The target was a Microlunatus cAMP-binding domain, of the kind found in CRP or in regulatory subunits of cAMP-dependent protein kinases: MPATTAPGTGPGGFLARLPVPGRDAVLAAAVRRSWDPGELLVRDGEDATALLVVTQGHAVVRLLLPSGSQVTLAVLGAGDIVGEVGLLNRDHERTADVIALDAVEALVLRRPAFDRIRRSTPEVDDFVMQLMARRIDRLSHRVAEAHHLPAPRRVARRLHEVGRLYGTDEVSVRVPLTQEDLAGLAGAARPTVNAALRRLEQDGVVRLGRGGVEILDQRELRRRC

The starting design was an 88-residue minibinder: NRFVDRMEKLFNEMIKYAKLSDEKIKEYGEKMEKVAKEFKETGKLNVEKVIEIIKSIIKSPENGAGLMFVLLEAQELLELLLIYQASQ

Backbone model:
Amino acid sequence: MPATTAPGTGPGGFLARLPVPGRDAVLAAAVRRSWDPGELLVRDGEDATALLVVTQGHAVVRLLLPSGSQVTLAVLGAGDIVGEVGLLNRDHERTADVIALDAVEALVLRRPAFDRIRRSTPEVDDFVMQLMARRIDRLSHRVAEAHHLPAPRRVARRLHEVGRLYGTDEVSVRVPLTQEDLAGLAGAARPTVNAALRRLEQDGVVRLGRGGVEILDQRELRRRC
Amino acid sequence: NRFVDRMEKLFNEMIKYAKLSDEKIKEYGEKMEKVAKEFKETGKLNVEKVIEIIKSIIKSPENGAGLMFVLLEAQELLELLLIYQASQ
Repeated sequence: MPATTAPGTGPGGFLARLPVPGRDAVLAAAVRRSWDPGELLVRDGEDATALLVVTQGHAVVRLLLPSGSQVTLAVLGAGDIVGEVGLLNRDHERTADVIALDAVEALVLRRPAFDRIRRSTPEVDDFVMQLMARRIDRLSHRVAEAHHLPAPRRVARRLHEVGRLYGTDEVSVRVPLTQEDLAGLAGAARPTVNAALRRLEQDGVVRLGRGGVEILDQRELRRRC
Repeated sequence: NRFVDRMEKLFNEMIKYAKLSDEKIKEYGEKMEKVAKEFKETGKLNVEKVIEIIKSIIKSPENGAGLMFVLLEAQELLELLLIYQASQ
């Protein structure tokens, strides 16, 4: 299976990495569900009862702090899974919302079926371990960067990383993140993010709009990282 | 308090599931204890040292499903660090 540009997205996602019997078992047991933009896929504090396998669209993992500020833990796309950690460790409590950024479709695999398929399909655990390792690598970079990179570079890096979820360097892509979500990803204040984005727009690298950020030149954005 | 609790959980899962020599277990335990002590005494968390420890644990030889619990606690600790940084 060819790998995509970002972990846990596109053709390298959950279903694509399972052998045919395991994939067939998931498809047979799962129920399709859709969410409109802004709907919650998962609510903070909700018990894990199902695995969600995103098949279309994108979602954001948000945590609101008591201060009113936001931490953005991840952006998810087609091929990504949600809820796996809580299903694997009953003591885990969810601490963040998962919210649709656009129209999302997902397969909902209830715990009993997930447990059964996991027992007969060792590739499920392999995928989850690889996903978690990639998440840890990304989180580690974000945590470290807060100490040594200026905010404009952090903004460019996060935007480029999310942009890779939508397409290759050779096409413009639209990233449906709010500036608040991007601020939560980059660890920077909203005005700082806005100034960084406006400079990129002045240079023809992005275009700002009500529905998010359009990346016009992904290769130049990468050079700004 | 929350950071110390998460570090202790990571260390406990590491001991249980990671395939580490006794020497490495002692090394990581001492590093974690030093970070926890500095945090308790100064209120400042040595984030770079925490990341170093997590990366070292993850690079250990591949283990089966038990390694997932170590990865889970590492993920939880890193998310808590992001929250901590956002609060500064």

The site centred on a helical stretch of the target bearing Met129, Met132, Ile136, Leu139 and Val143. It extended to Val85, Leu88 and His92, and to strand residues Leu63, Leu65 and Leu73. The binder met this largely hydrophobic surface with helices 3 and 4. Every structure and binding effect described here was computed rather than measured. Each round mutated the best design so far, called the reference.

Round 1 combined Val47Ile and Ile83Asn, and the binder ended up with far worse predicted binding. Binder Val47 had rested against target Val143 and His147, which the larger isoleucine only grazed. Asn83 kept target Leu65 and hydrogen-bonded to Ser69, but lost Leu63. Poorer fit at 47 or a polar amide beside leucines could each have been costly.

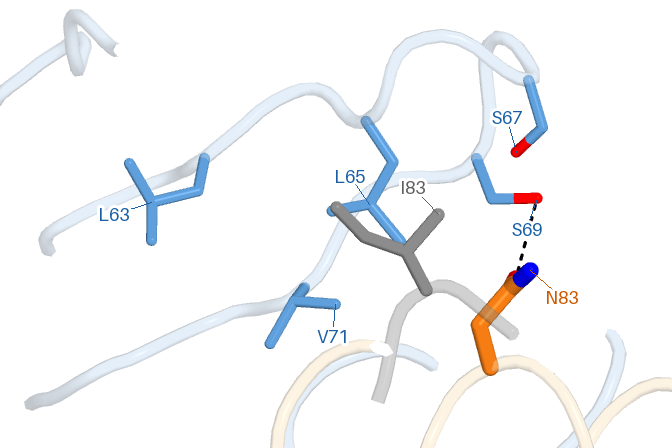
Ile83Asn, with the old side chain in gray, the new in orange, and target Leu63, Leu65, Ser69 and Val71 in blue. Throughout, dashed lines are the polar contacts of just the one model drawn; a bond that most other predictions lack is treated as absent in the text.

Had round 2's Ile83Val and Ala86Ser been adopted, the reference would have been the better binder, by prediction. On helix 4, Val83 kept target Leu65 and exchanged Leu63 for Val71, while binder residue 86 only brushed the surface as either alanine or serine. These small shifts did not clearly explain the loss.

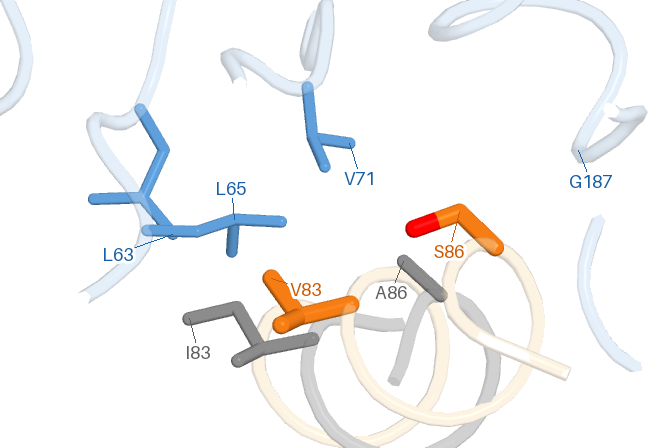
Ile83Val and Ala86Ser beside target Leu63, Leu65, Val71 and Gly187.

As I saw it, Leu72Ile with Ile83Ala in round 3 was a predicted gain for binding, and this design became the reference. Binder Ile72 retained target Val85 but gave up Asn89 and Met132. Ala83 lay against target Leu65 and Val71, while binder Arg6 and Ala86 gained target Pro66 and Gly187, respectively. A small residue at 83 may have let helix 4 settle closer, though neither mutation was tested alone.

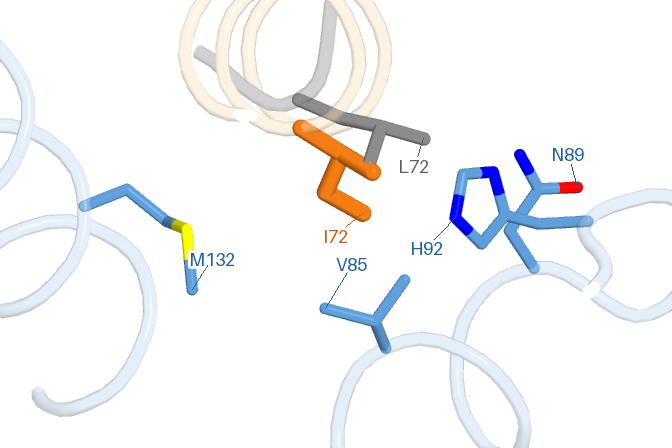
Leu72Ile with target Val85, Asn89, His92 and Met132.

I judged round 4, Glu48Pro with Lys55Ile, a heavy loser for predicted binding. Binder Glu48's hydrogen bond to target His148 gave way to a proline contact with His147, while binder position 55 still only skimmed target Ser140. Proline lacks a backbone amide hydrogen and may have disturbed helix 3.

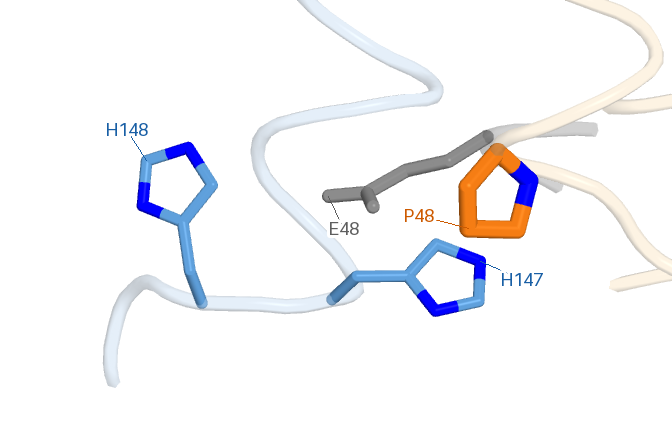
Glu48Pro next to target His147 and His148.

As for Val4Ile and Glu76Met in round 5, the binder was predicted to bind better, and both were carried into the new reference. Binder position 4 made no lasting target contact either way. Glu76 had formed a hydrogen bond with target His92 and a salt bridge with Arg94; methionine gave up both but stayed against His92. Its location made Met76 the likelier contributor, perhaps because it covered the histidine ring without the cost of stripping water from a charge.

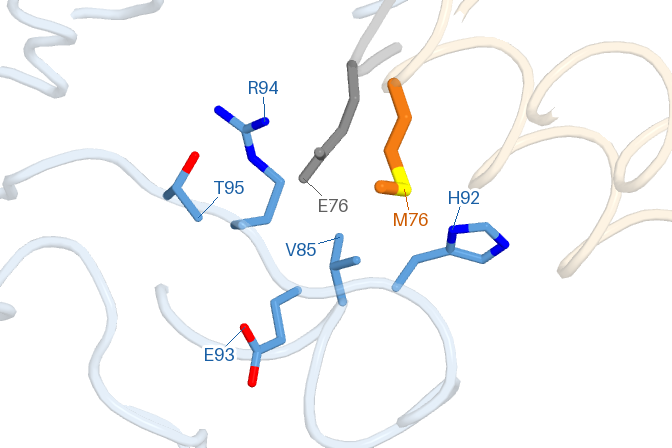
Glu76Met near target Val85, His92 and Arg94.

Adopting Arg2Lys and Gly66Asp in round 6 would have roughly matched the reference in computed binding, so they were not kept. Neither binder position engaged the target steadily before or after, which fitted the result, although binder Phe69 picked up target Leu88.

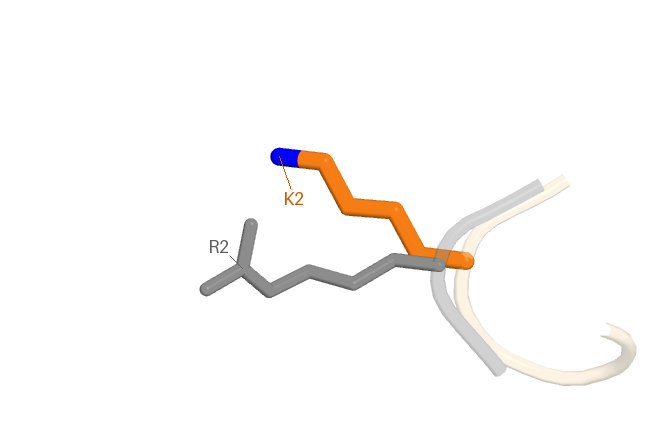
Arg2Lys, with no target residue near enough to draw.

To my eye, Glu13Asn with Glu48Leu in round 7 was a non-event for predicted binding, and the reference stood. Binder position 13, on helix 1, stayed out of the interface. Leu48 replaced the hydrogen bond to target His148 with packing against Ala144 and His147, apparently an even trade.

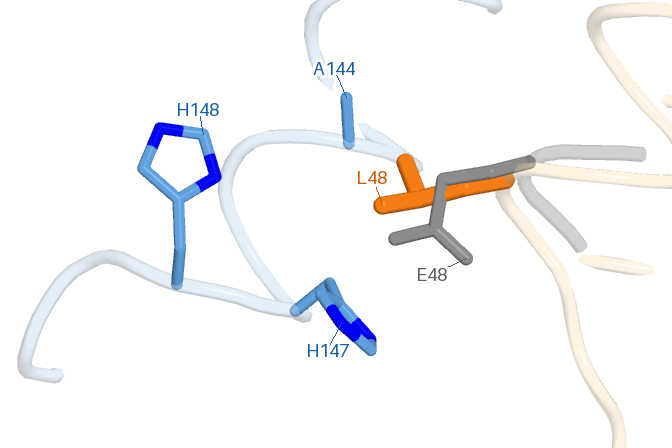
Glu48Leu alongside target Ala144, His147 and His148.

I called round 8, Glu48Leu with Ile51Val, neutral for modelled binding, and neither mutation was retained. Leu48 behaved as before. Binder Ile51 had spanned target Ser140, Val143 and Ala144, whereas valine reached only Val143. Read with round 7, this suggested that a slightly shorter hydrophobic side chain sufficed at 51.

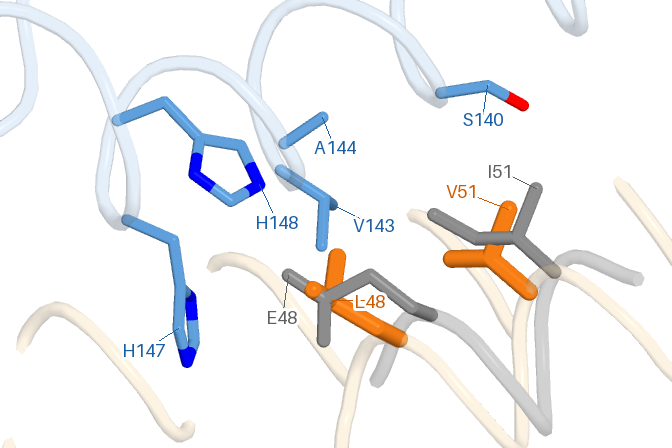
Ile51Val and Glu48Leu with target Ser140, Val143, Ala144, His147 and His148.

With Met68Lys and Leu71Ile in round 9, predicted binding ended up far worse. Binder Met68 had nestled among target Leu88, Asp125, Val128 and Met129, and binder Leu71 against target Met129, Met132 and Ile136. The pose shifted, leaving Lys68 just brushing target Leu65 and Ile71 without a stable partner. A charge in a mostly nonpolar pocket was a plausible cause, but isoleucine's branching near the backbone could also have spoiled the fit.

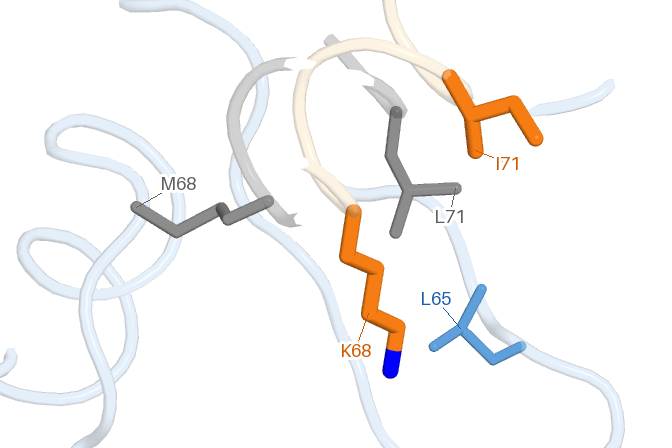
Met68Lys and Leu71Ile with target Leu65, the old binder overlaid on the new pose.

Had Lys55Phe and Leu82Tyr gone ahead in round 10, the reference would have been by far the better predicted binder. Phe55 reached target Ile136 and Ser140. Tyr82 kept leucine's partners, target Arg142 and Val143, added Leu185, and hydrogen-bonded to the backbone of Leu185 and Gly187. However, binder Ile51 lost target Ser140 and binder Leu81 lost target Val143, so the aromatic bulk may have disrupted neighbouring packing.

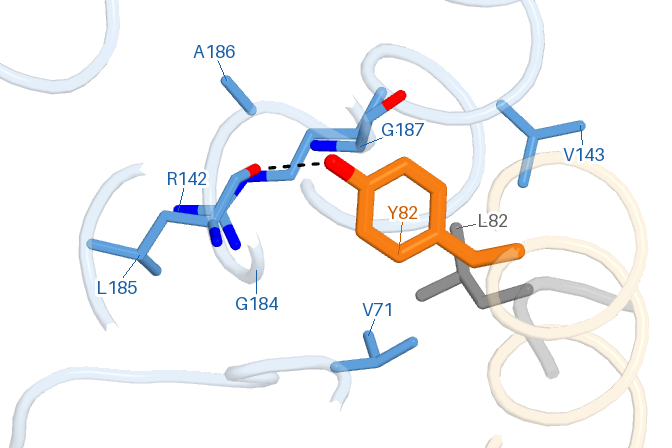
Leu82Tyr among target Arg142, Val143, Leu185 and Gly187.

In my reading, Ile51Val with Leu82Met in round 11 was a large loss for computed binding. Val51 again touched only target Val143, while Met82 left target Arg142 and Val143 for Val71 and Leu139. Binder Val47 also came away from target Val143. Since Ile51Val had been tolerated in round 8, suspicion fell on the flexible methionine, or on the combination.

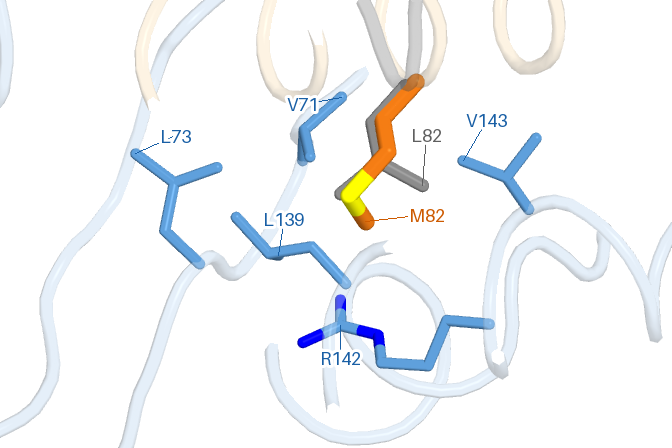
Leu82Met with target Val71, Leu139, Arg142 and Val143.

I rated Glu48Ile with Met68Ala, in round 12, a loser for expected binding. Ile48 met target Ala144 and His147, as the tolerated leucine had. Ala68 was too short for methionine's pocket and made only glancing contact with target Met129 and Met132, so the vacated space seemed the likelier cause.

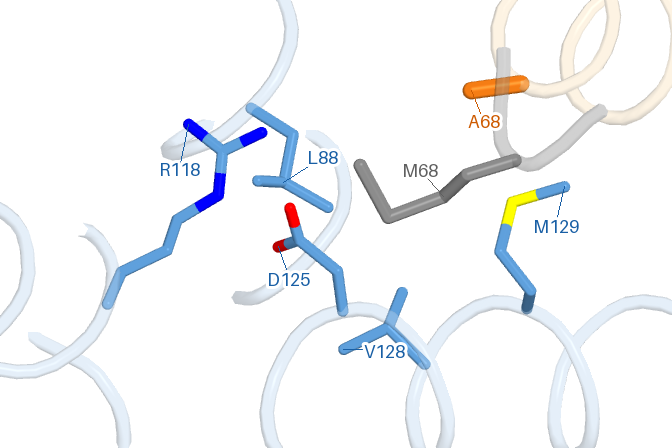
Met68Ala facing target Leu88, Asp125, Val128 and Met129.

As for round 13's Glu73Leu and Gln85Asn, the binder came out worse in predicted binding. Leu73 could not replace glutamate's hydrogen bond to target His92. Binder Gln85 had both touched target Val143 and hydrogen-bonded to its backbone; asparagine, one carbon shorter, barely reached it. Either lost bond could have mattered.

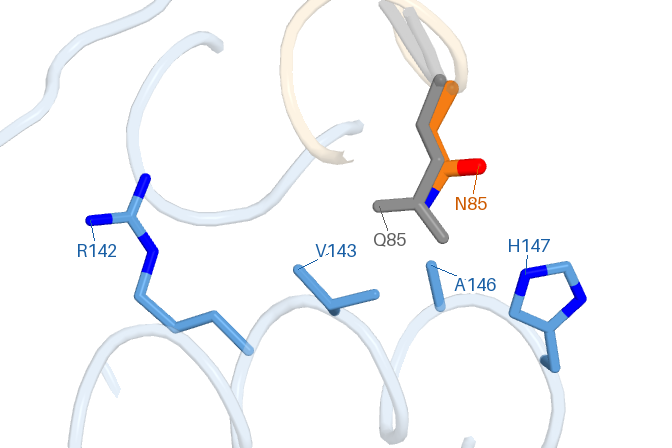
Gln85Asn near target Val143, Ala146 and His147.

Taking up Ile51Gly and Glu79Lys in round 14 would have left the reference far ahead in predicted binding. Gly51 lost all steady target contact, and binder Glu48 lost its bond to target His148. Lys79 kept target Leu73 and added Leu139. Glycine probably left a gap and loosened helix 3, though the charge reversal at 79 could have contributed.

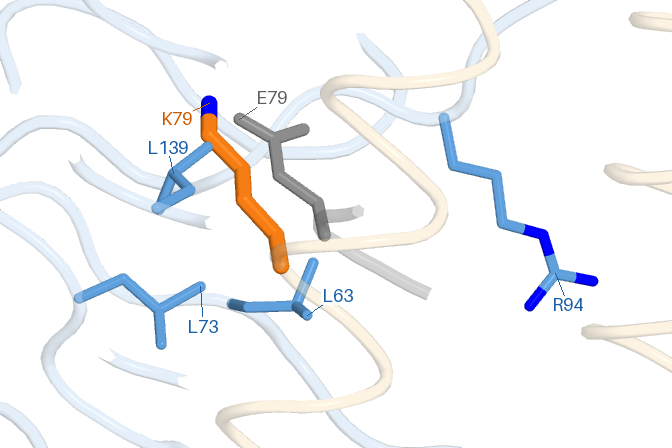
Glu79Lys with target Leu63, Leu73, Arg94 and Leu139.

The way I saw it, Ile51Leu with Leu81Val in round 15 made little difference to modelled binding, and the reference stayed. Leu51 still covered target Ser140, Val143 and Ala144, and binder Val81 still met target Val143. The preserved packing seemed sufficient, even though binder Glu48's hydrogen bond disappeared.

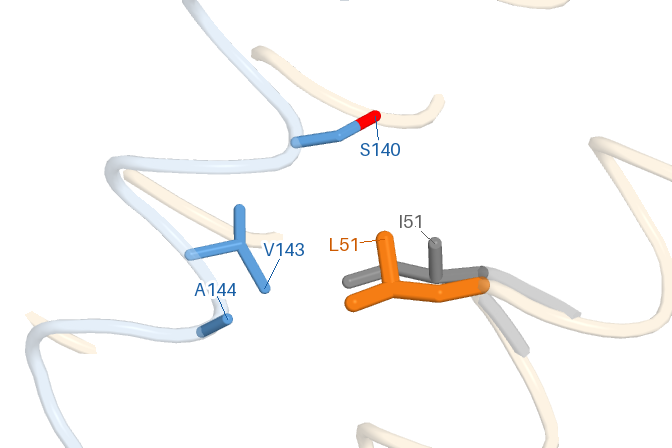
Ile51Leu against target Ser140, Val143 and Ala144.

The best design was that of round 5, carrying Val4Ile, Leu72Ile, Glu76Met and Ile83Ala. It had a confidently modelled interface and was predicted to bind far better than the start: NRFIDRMEKLFNEMIKYAKLSDEKIKEYGEKMEKVAKEFKETGKLNVEKVIEIIKSIIKSPENGAGLMFVLIEAQMLLELLLAYQASQ

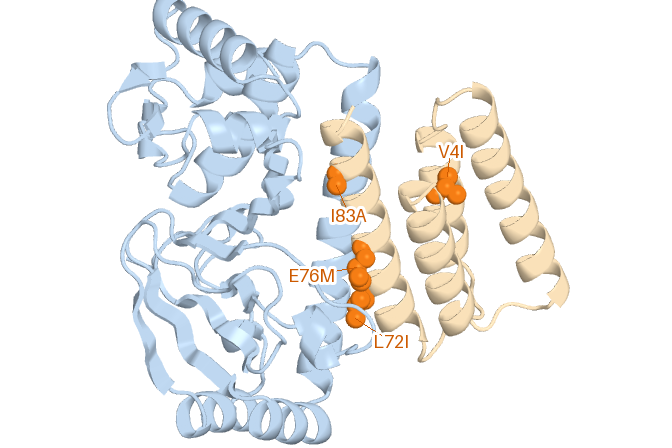
The final complex, with the target in pale blue, the binder in pale orange and the mutated side chains as orange spheres.

Overall, the predictions favored aliphatic side chains along the target's Met129 to Val143 stretch: methionine at binder position 68, leucine at 71 and 82, and isoleucine, leucine or valine at 51. Binder Ile58 and Leu78 also covered this stretch but were never varied. Around that core, the favored design had Val47, Ile72, Met76 and a small Ala83, with Glu73 and Gln85 supplying hydrogen bonds, while position 48 accepted glutamate or leucine. Because mutations came in pairs, individual blame remained an inference, but the predictions argued against lysine or alanine at 68, tyrosine or methionine at 82, asparagine at 83 or 85, and proline at 48 or glycine at 51.